The starting design is a 114-residue nanobody (VHH) modelled against a largely helical surface of a DUF1858 domain-containing protein. All structures and binding outcomes described here are computed, and none is measured.

Target sequence: MIKITSETKLSDILKEYPWLKDELVKISPKFKMLKTPIAKVMMRKVDISKMSKISEIDVNTIITKLNELIESHNNEN

Starting design: QVQLVESGGGLVQAGGSLRLSCAASGSVTSKDPMGWYRQAPGKQRELVAAILSPDVTIYADSVKGRFTLSRDNAKNTVYLQMNSLKPEDTAVYYCNVFKDTLYWGQGTQVTVSS

Modelled complex:
Amino acid sequence: MIKITSETKLSDILKEYPWLKDELVKISPKFKMLKTPIAKVMMRKVDISKMSKISEIDVNTIITKLNELIESHNNEN
Amino acid sequence: QVQLVESGGGLVQAGGSLRLSCAASGSVTSKDPMGWYRQAPGKQRELVAAILSPDVTIYADSVKGRFTLSRDNAKNTVYLQMNSLKPEDTAVYYCNVFKDTLYWGQGTQVTVSS
């Protein structure tokens, strides 16, 4: 597992865990944007701190939920 | 229901400036992301700039430093200030808003002559 911090870019997370792109809506419905053409630029420009601002969910909660999704995916595989 | 009204396009010499406006009406609120895409002939539509939240604005690398996106929340209107225009900026510019999906304006032509 990569270490996820407030400065970790969305593109780095999705490079390691490409399946997460479809699961981010479980954290916030705001991330439905990633299923539109805006995703290309978001992946290059957005880190966890910006995801926190977009979703209005604090950084630590986002990191916890991401790690939970990764662990759940590993357990199901 | 979402309606988007674009204005401000036109013909301009390289190095010049234009300001595009897009007024949103209907069910759009200040929390709905808004922005601009553009499509040049023979090219795919590409993101130019978007306000994703009050504190997060993103720009395509090709326009960063030259274009500024701003929003007047009282009017539900976004403005794209385009400075130092280049012939490569020639395209139809589309306003958009995201509410569960992207809604599009009709587009406004920007033509930059060399």

Numbering is sequential along each chain and follows no antibody scheme. In the binder's CDR1, the Lys31 backbone hydrogen-bonds to target Lys30, and Pro33 rests on target Met33. In CDR2, Leu52 contacts target Met42 and Ile54, Val56 meets target Lys50, Lys53 and Ile54, and Ile58 lies against target Val41 and Lys45. In CDR3, Phe98 covers target Lys32, Met33 and Thr36, Asp100 forms a salt bridge with target Lys32, and Leu102 touches target Thr36.

The binder's framework also takes part. Tyr37 sits on target Pro37 and hydrogen-bonds to the backbone of target Ile38, while Leu47 contacts target Val41. Target Lys45 pairs with binder Asp61 but also lies near the like-charged binder Lys64.

Each candidate makes a change to the baseline, the best binder so far, which is initially the starting design.

## Candidate 1: Asp100→Gly

Incorporating Asp100→Gly is predicted to leave affinity about the same. Removing this CDR3 carboxylate eliminates the salt bridge to target Lys32, which glycine only grazes. The charge pair therefore appears to contribute little overall, and the baseline keeps aspartate.

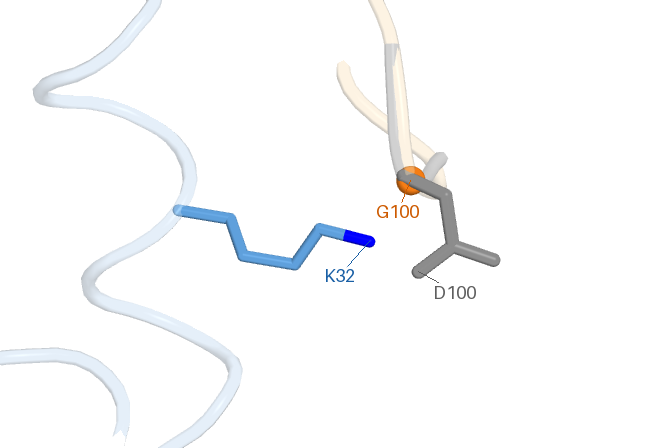
Asp100→Gly near target Lys32, with the old side chain in gray, the new residue in orange and the target's residues in blue. Throughout, dashed lines are the polar contacts of just the one model drawn; the discussion ignores those that don't recur across predictions.

## Candidate 2: Leu102→His

For the Leu102→His variant, the computed affinity holds steady. Histidine keeps the CDR3 contact with target Thr36 and adds a hydrogen bond to it. Among other rearrangements, binder Tyr37 loses its hold on target Pro37 and the Ile38 backbone. Gains and losses may cancel, and the change is not adopted.

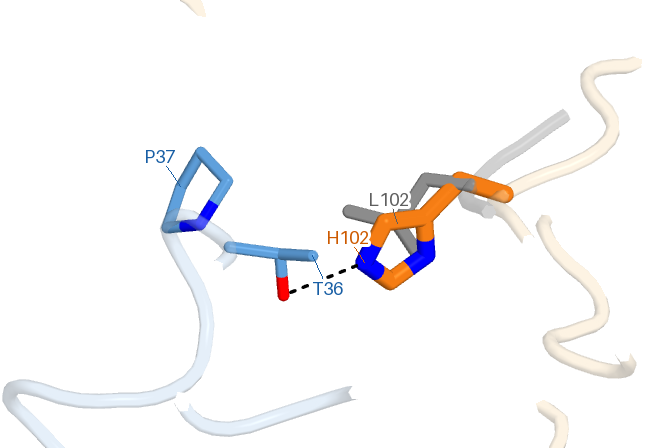
Leu102→His beside target Thr36 and Pro37.

## Candidate 3: Ser53→Ala

The binder with Ser53→Ala is predicted to outbind the baseline. The CDR2 serine only brushes target Lys53 and Ile54, whereas alanine settles against Ile54, and nearby binder Asp55 gains a salt bridge to target Lys53. A methyl group plausibly suits the nonpolar isoleucine better than a hydroxyl does. The change is carried forward.

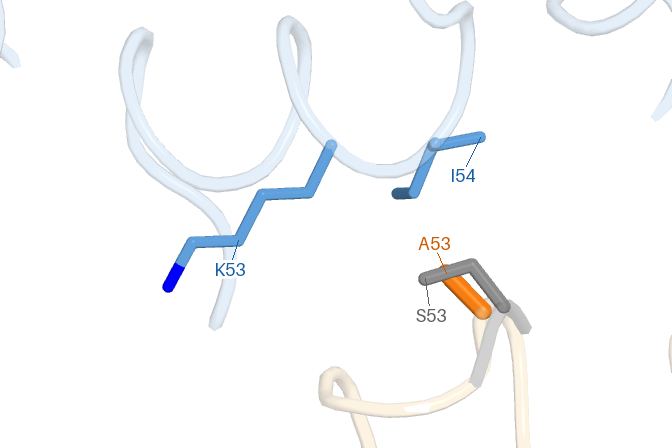
Ser53→Ala with target Lys53 and Ile54.

## Candidate 4: Ala53→Leu

Incorporating Ala53→Leu is expected to reduce affinity sharply. Alanine fits against target Ile54, but the leucine variant cannot be placed reliably on the target, so its contacts are unknown. One possible reading is that the site has no room for a larger side chain. Alanine stays.

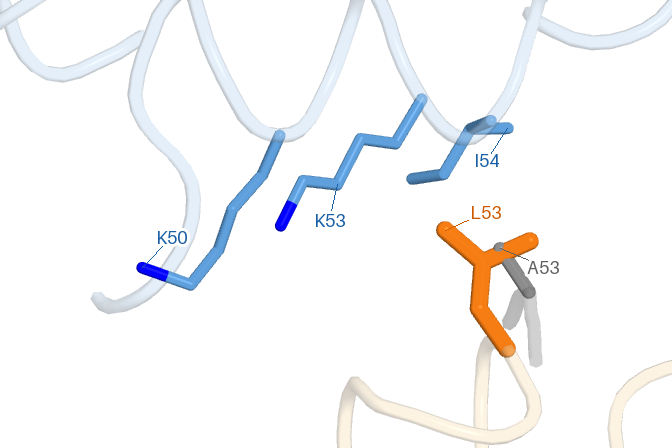
Ala53→Leu with target Lys50, Lys53 and Ile54.

## Candidate 5: Ile58→Val

For the Ile58→Val variant, the predicted affinity improves. Valine is one carbon smaller yet still contacts target Val41 and Lys45. The backbone of binder Tyr59 gains a hydrogen bond to target Lys45, and binder Tyr37 switches its hydrogen bond from the backbone of target Ile38 to that of Pro37. Trimming the side chain may let CDR2 seat more comfortably. Val58 joins Ala53 in the baseline.

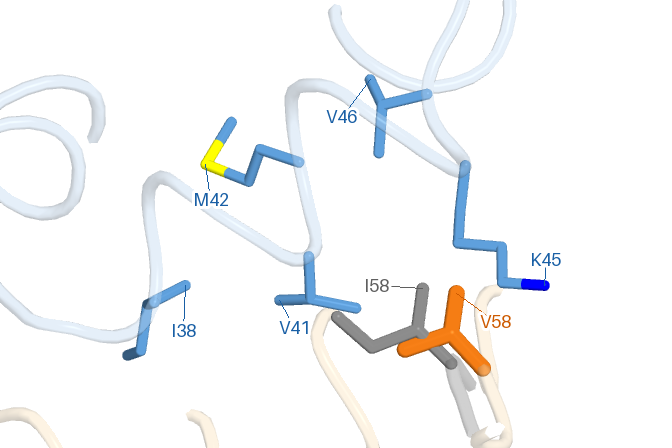
Ile58→Val among target Ile38, Val41, Met42, Lys45 and Val46.

## Candidate 6: Val58→Gly

The binder with Val58→Gly is predicted to underperform the baseline by a wide margin. Valine's packing against target Val41 and Lys45 gives way to glancing contact with Val41 and Met42. The binder shifts, losing the backbone hydrogen bonds from its Lys31 and Tyr59 to target Lys30 and Lys45, respectively. Valine seems to hold the interface in register and is retained.

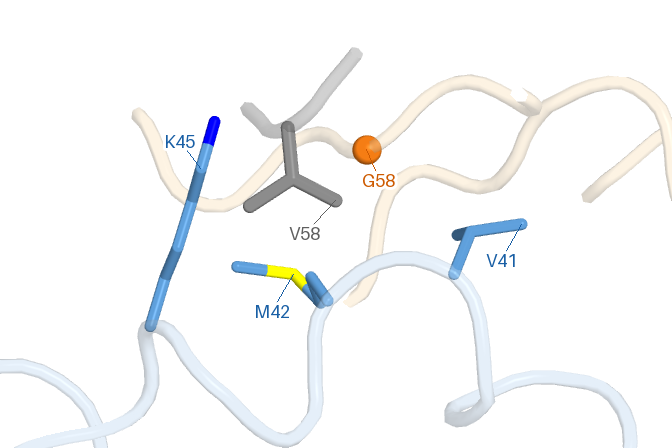
Val58→Gly near target Val41, Met42 and Lys45.

## Candidate 7: Pro33→Ile

Incorporating Pro33→Ile lowers the modelled affinity. Either CDR1 residue rests on target Met33, so the local contact does not explain the result. Farther away, binder Tyr37 and Tyr59 lose hydrogen bonds to the target, suggesting that the rigid proline helps position the binder. The change is dropped.

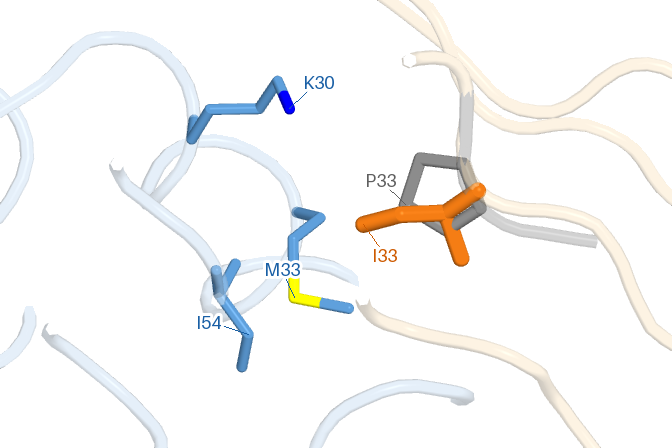
Pro33→Ile with target Lys30, Met33 and Ile54.

## Candidate 8: Leu52→Tyr

For the Leu52→Tyr variant, the computed affinity declines. The baseline's CDR2 leucine contacts target Ile54, while tyrosine also reaches target Met33 and Met42 and hydrogen-bonds to the Ile38 backbone. However, binder Val58 leaves target Val41, and binder Tyr59 loses its bond to target Lys45. Accommodating the ring may cost more than its new contacts return, and leucine remains.

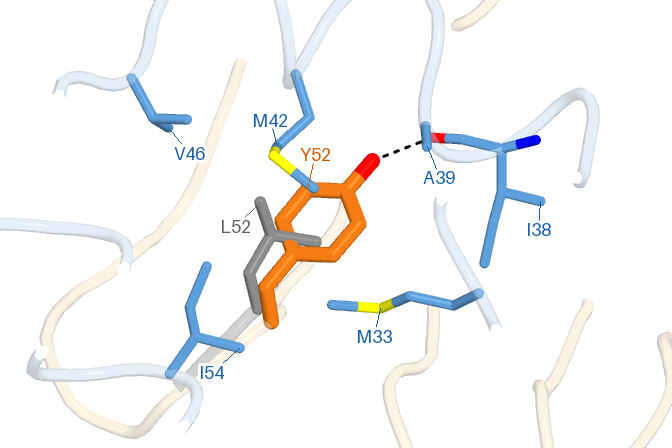
Leu52→Tyr among target Met33, Ile38, Met42 and Ile54.

## Candidate 9: Val56→Phe

The binder with Val56→Phe is expected to outbind the baseline. In CDR2, valine touches target Lys50 and Lys53, whereas phenylalanine spans target Lys45, Val46, Lys50 and Ile54. The ring probably buries more nonpolar surface, including the hydrocarbon stems of the lysines, outweighing the loss of binder Tyr59's hydrogen bond. The baseline now carries Ala53, Phe56 and Val58.

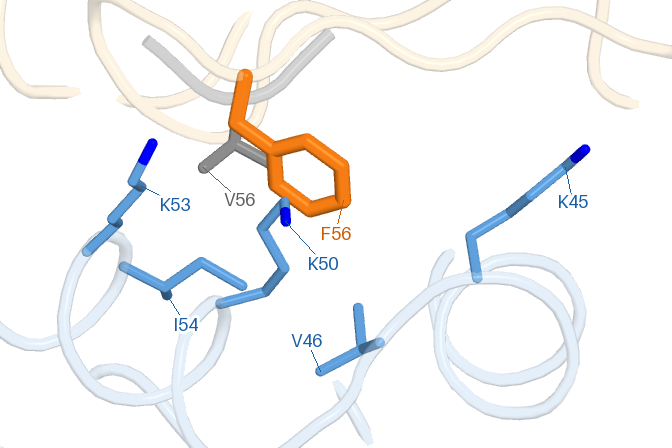
Val56→Phe among target Lys45, Val46, Lys50, Lys53 and Ile54.

## Candidate 10: Val58→Leu

Incorporating Val58→Leu is predicted to weaken binding greatly. Leucine still meets target Val41 and Lys45, but binder Ala53 parts from target Ile54, binder Phe56 parts from target Lys45, and binder Tyr37 loses its hydrogen bond to target Pro37. The longer, differently branched side chain may push its neighbours out of place. Valine is kept.

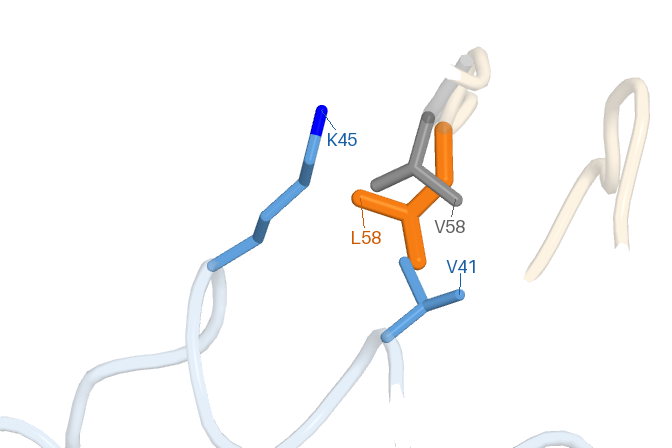
Val58→Leu beside target Val41 and Lys45.

## Candidate 11: Ala53→Ser

For the Ala53→Ser variant, the modelled affinity declines. Alanine contacts target Lys53 and Ile54 in the current baseline, and restoring serine preserves only the Lys53 contact. This agrees with the earlier comparison and again points to a small nonpolar group against target Ile54. The reversion is not adopted.

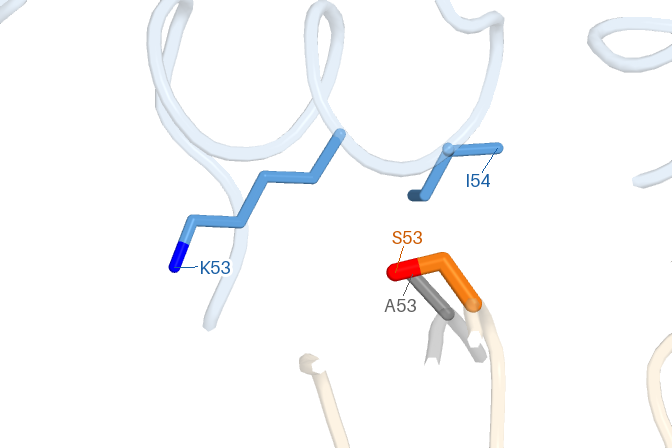
Ala53→Ser beside target Lys53 and Ile54.

## Candidate 12: Leu102→Asp

The binder with Leu102→Asp falls far below the baseline in predicted affinity. Leucine now lies across target Thr36, Pro37 and Ile38, while aspartate reaches only Thr36. Binder Tyr37 also loses its hydrogen bond to the target Pro37 backbone. A short, charged side chain is probably a poor partner for this mostly nonpolar patch, and the baseline stands.

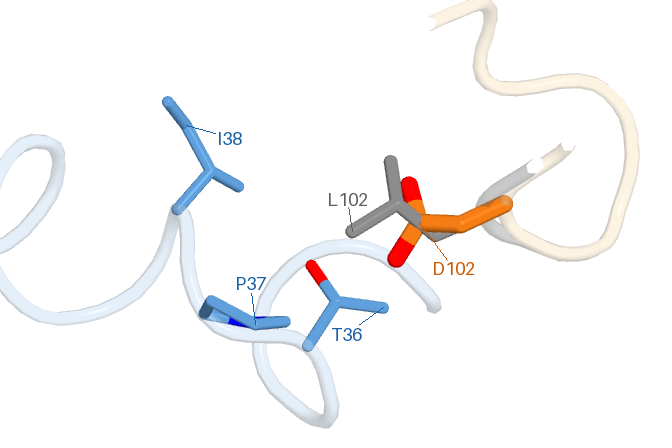
Leu102→Asp with target Thr36, Pro37 and Ile38.

## Candidate 13: Leu102→Val

Incorporating Leu102→Val is expected to reduce affinity. Valine keeps target Thr36 but gives up Pro37 and Ile38, and the same hydrogen bond from binder Tyr37 disappears. Because valine is also hydrophobic, the result suggests that reach matters as well as nonpolar character. Leucine stays.

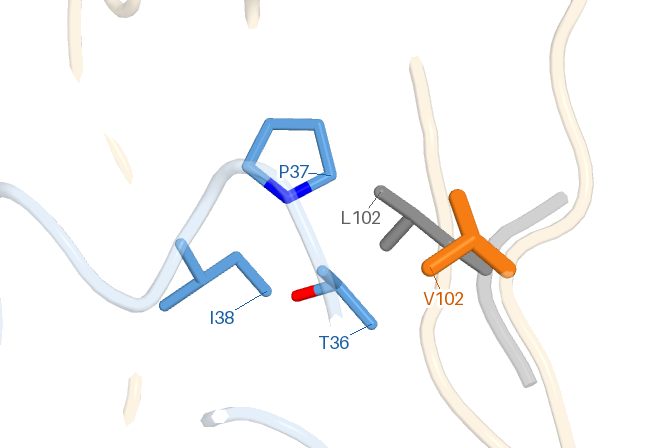
Leu102→Val near target Thr36, Pro37 and Ile38.

## Candidate 14: Leu52→Pro

For the Leu52→Pro variant, the predicted affinity drops steeply. Proline retains target Ile54 and adds Met42, but binder Lys31 loses its hydrogen bond to target Lys30, and binder Tyr37 disengages from target Pro37. Proline restricts the backbone and lacks an amide hydrogen, so it may distort CDR2 and the surrounding fit. The change is discarded.

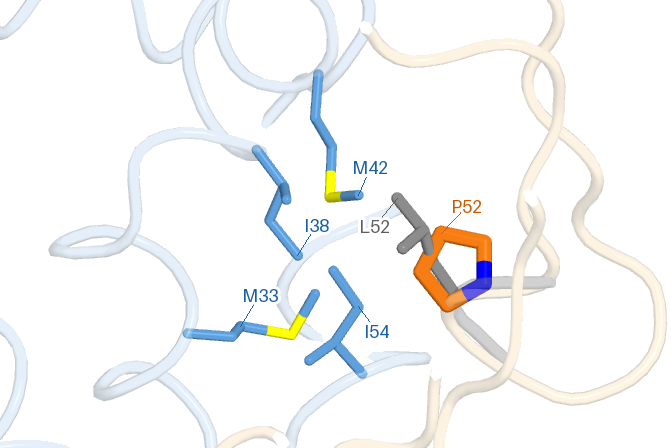
Leu52→Pro among target Met33, Ile38, Met42 and Ile54.

## Candidate 15: Pro33→Arg

The binder with Pro33→Arg is computed to underperform the baseline. Arginine maintains contact with target Met33 and hydrogen-bonds to the target Ile54 backbone, but brings a positive charge close to target Lys30. Binder Ala53 also loses target Ile54. Repulsion may add to the cost of giving up proline's rigidity, and proline is retained.

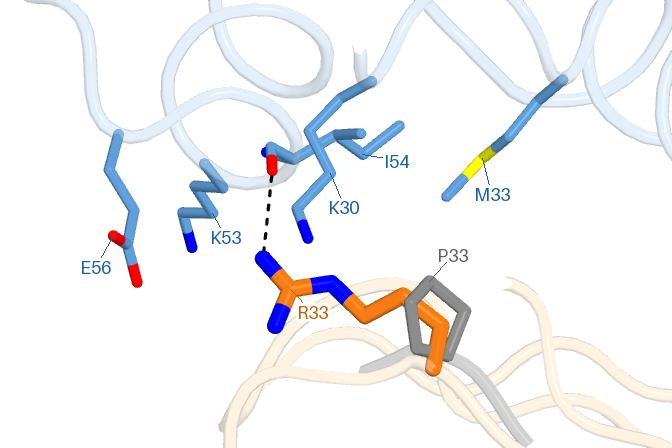
Pro33→Arg with target Lys30, Met33, Lys53, Ile54 and Glu56.

## Candidate 16: Leu102→Asn

Incorporating Leu102→Asn greatly reduces the modelled affinity. Where leucine covers target Thr36, Pro37 and Ile38, asparagine only skims Thr36 and Pro37, and binder Tyr37 loses its hold on that proline. Since asparagine is neutral, the problem it shares with aspartate is likely polarity and poor packing more than charge. The baseline is unchanged.

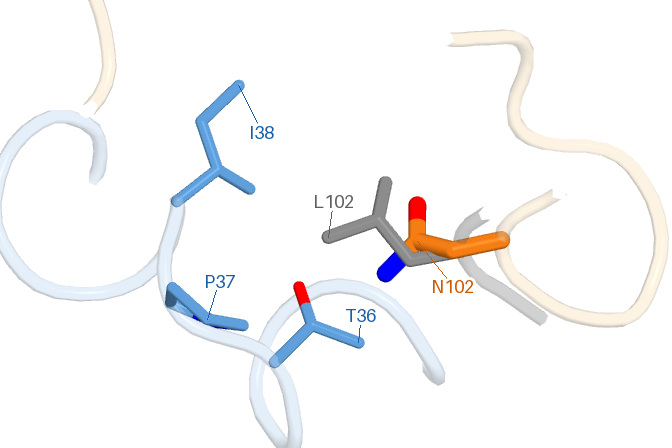
Leu102→Asn beside target Thr36, Pro37 and Ile38.

## Candidate 17: Phe98→Lys

For the Phe98→Lys variant, the expected affinity declines severely. The CDR3 phenylalanine lies against target Lys30, Lys32, Met33 and Thr36, while the lysine variant yields no trustworthy binding arrangement to compare. Losing the ring and placing a positive charge near target lysines are both plausible causes. Phenylalanine remains.

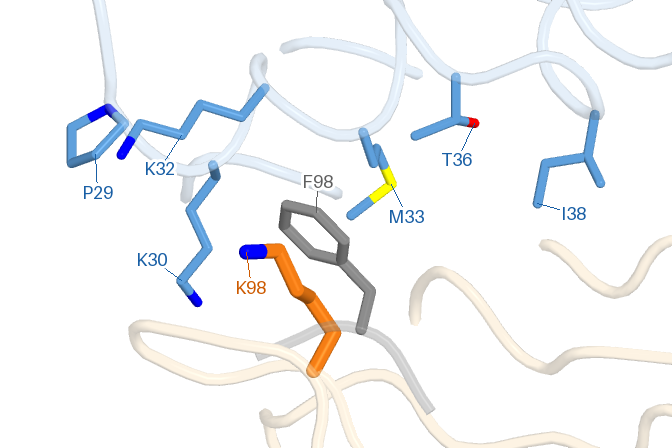
Phe98→Lys among target Pro29, Lys30, Lys32, Met33, Thr36 and Ile38.

## Candidate 18: Phe56→Met

The binder with Phe56→Met is predicted to bind far more weakly than the baseline. Methionine keeps target Lys50 and Ile54 and picks up Lys53, but loses Lys45 and Val46. A flexible hydrophobic chain apparently cannot replace the broad, flat ring, and the change is not kept.

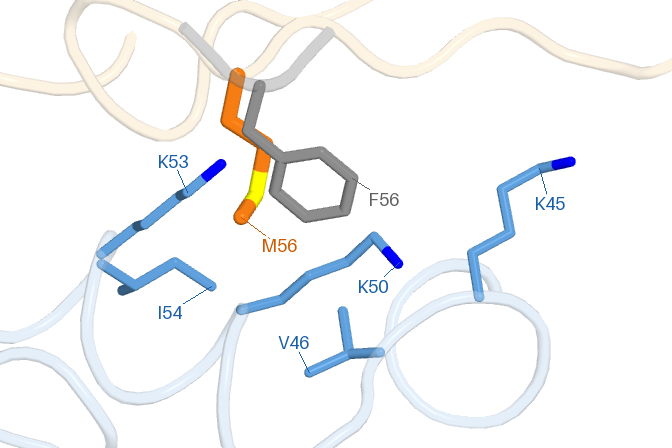
Phe56→Met among target Lys45, Val46, Lys50, Lys53 and Ile54.

## The resulting design

The best design overall is candidate 9, which carries Ser53→Ala + Val56→Phe + Ile58→Val, all in CDR2. Its predicted binding is far better than that of the starting design, although confidence in the modelled interface is moderate.

Final sequence: QVQLVESGGGLVQAGGSLRLSCAASGSVTSKDPMGWYRQAPGKQRELVAAILAPDFTVYADSVKGRFTLSRDNAKNTVYLQMNSLKPEDTAVYYCNVFKDTLYWGQGTQVTVSS

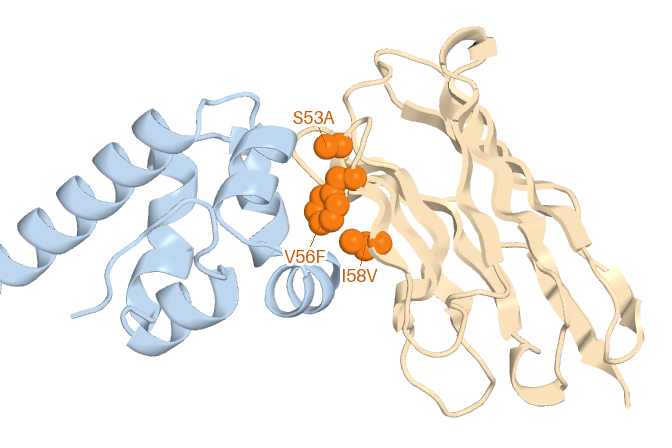
The whole final complex, with the target in pale blue, the binder in pale orange and the side chains from Ser53→Ala + Val56→Phe + Ile58→Val as orange spheres.

## What the target favors

The predictions favor closely sized nonpolar side chains on this lysine-rich surface. In the binder's CDR2, they favor an aromatic ring at position 56 reaching target Val46 and Ile54, alanine at 53 and leucine at 52 against target Ile54, and a compact valine at 58 against target Val41 and Lys45. Elsewhere in the binder, they favor keeping Pro33 and Phe98 on target Met33, and Leu102 across target Thr36, Pro37 and Ile38. Framework Tyr37 is never varied, but its hydrogen bond to target Pro37 is missing from many poorer candidates.

The predictions disfavor short or polar replacements such as valine, aspartate and asparagine at binder position 102, although histidine is tolerated in the starting design. They also argue against serine or leucine at 53, glycine or side chains larger than valine at 58, tyrosine or proline at 52, methionine at 56, isoleucine at 33, and positive charge at 33 or 98. Added local contacts do not by themselves improve predicted binding, and appear most useful when the rest of the interface stays seated.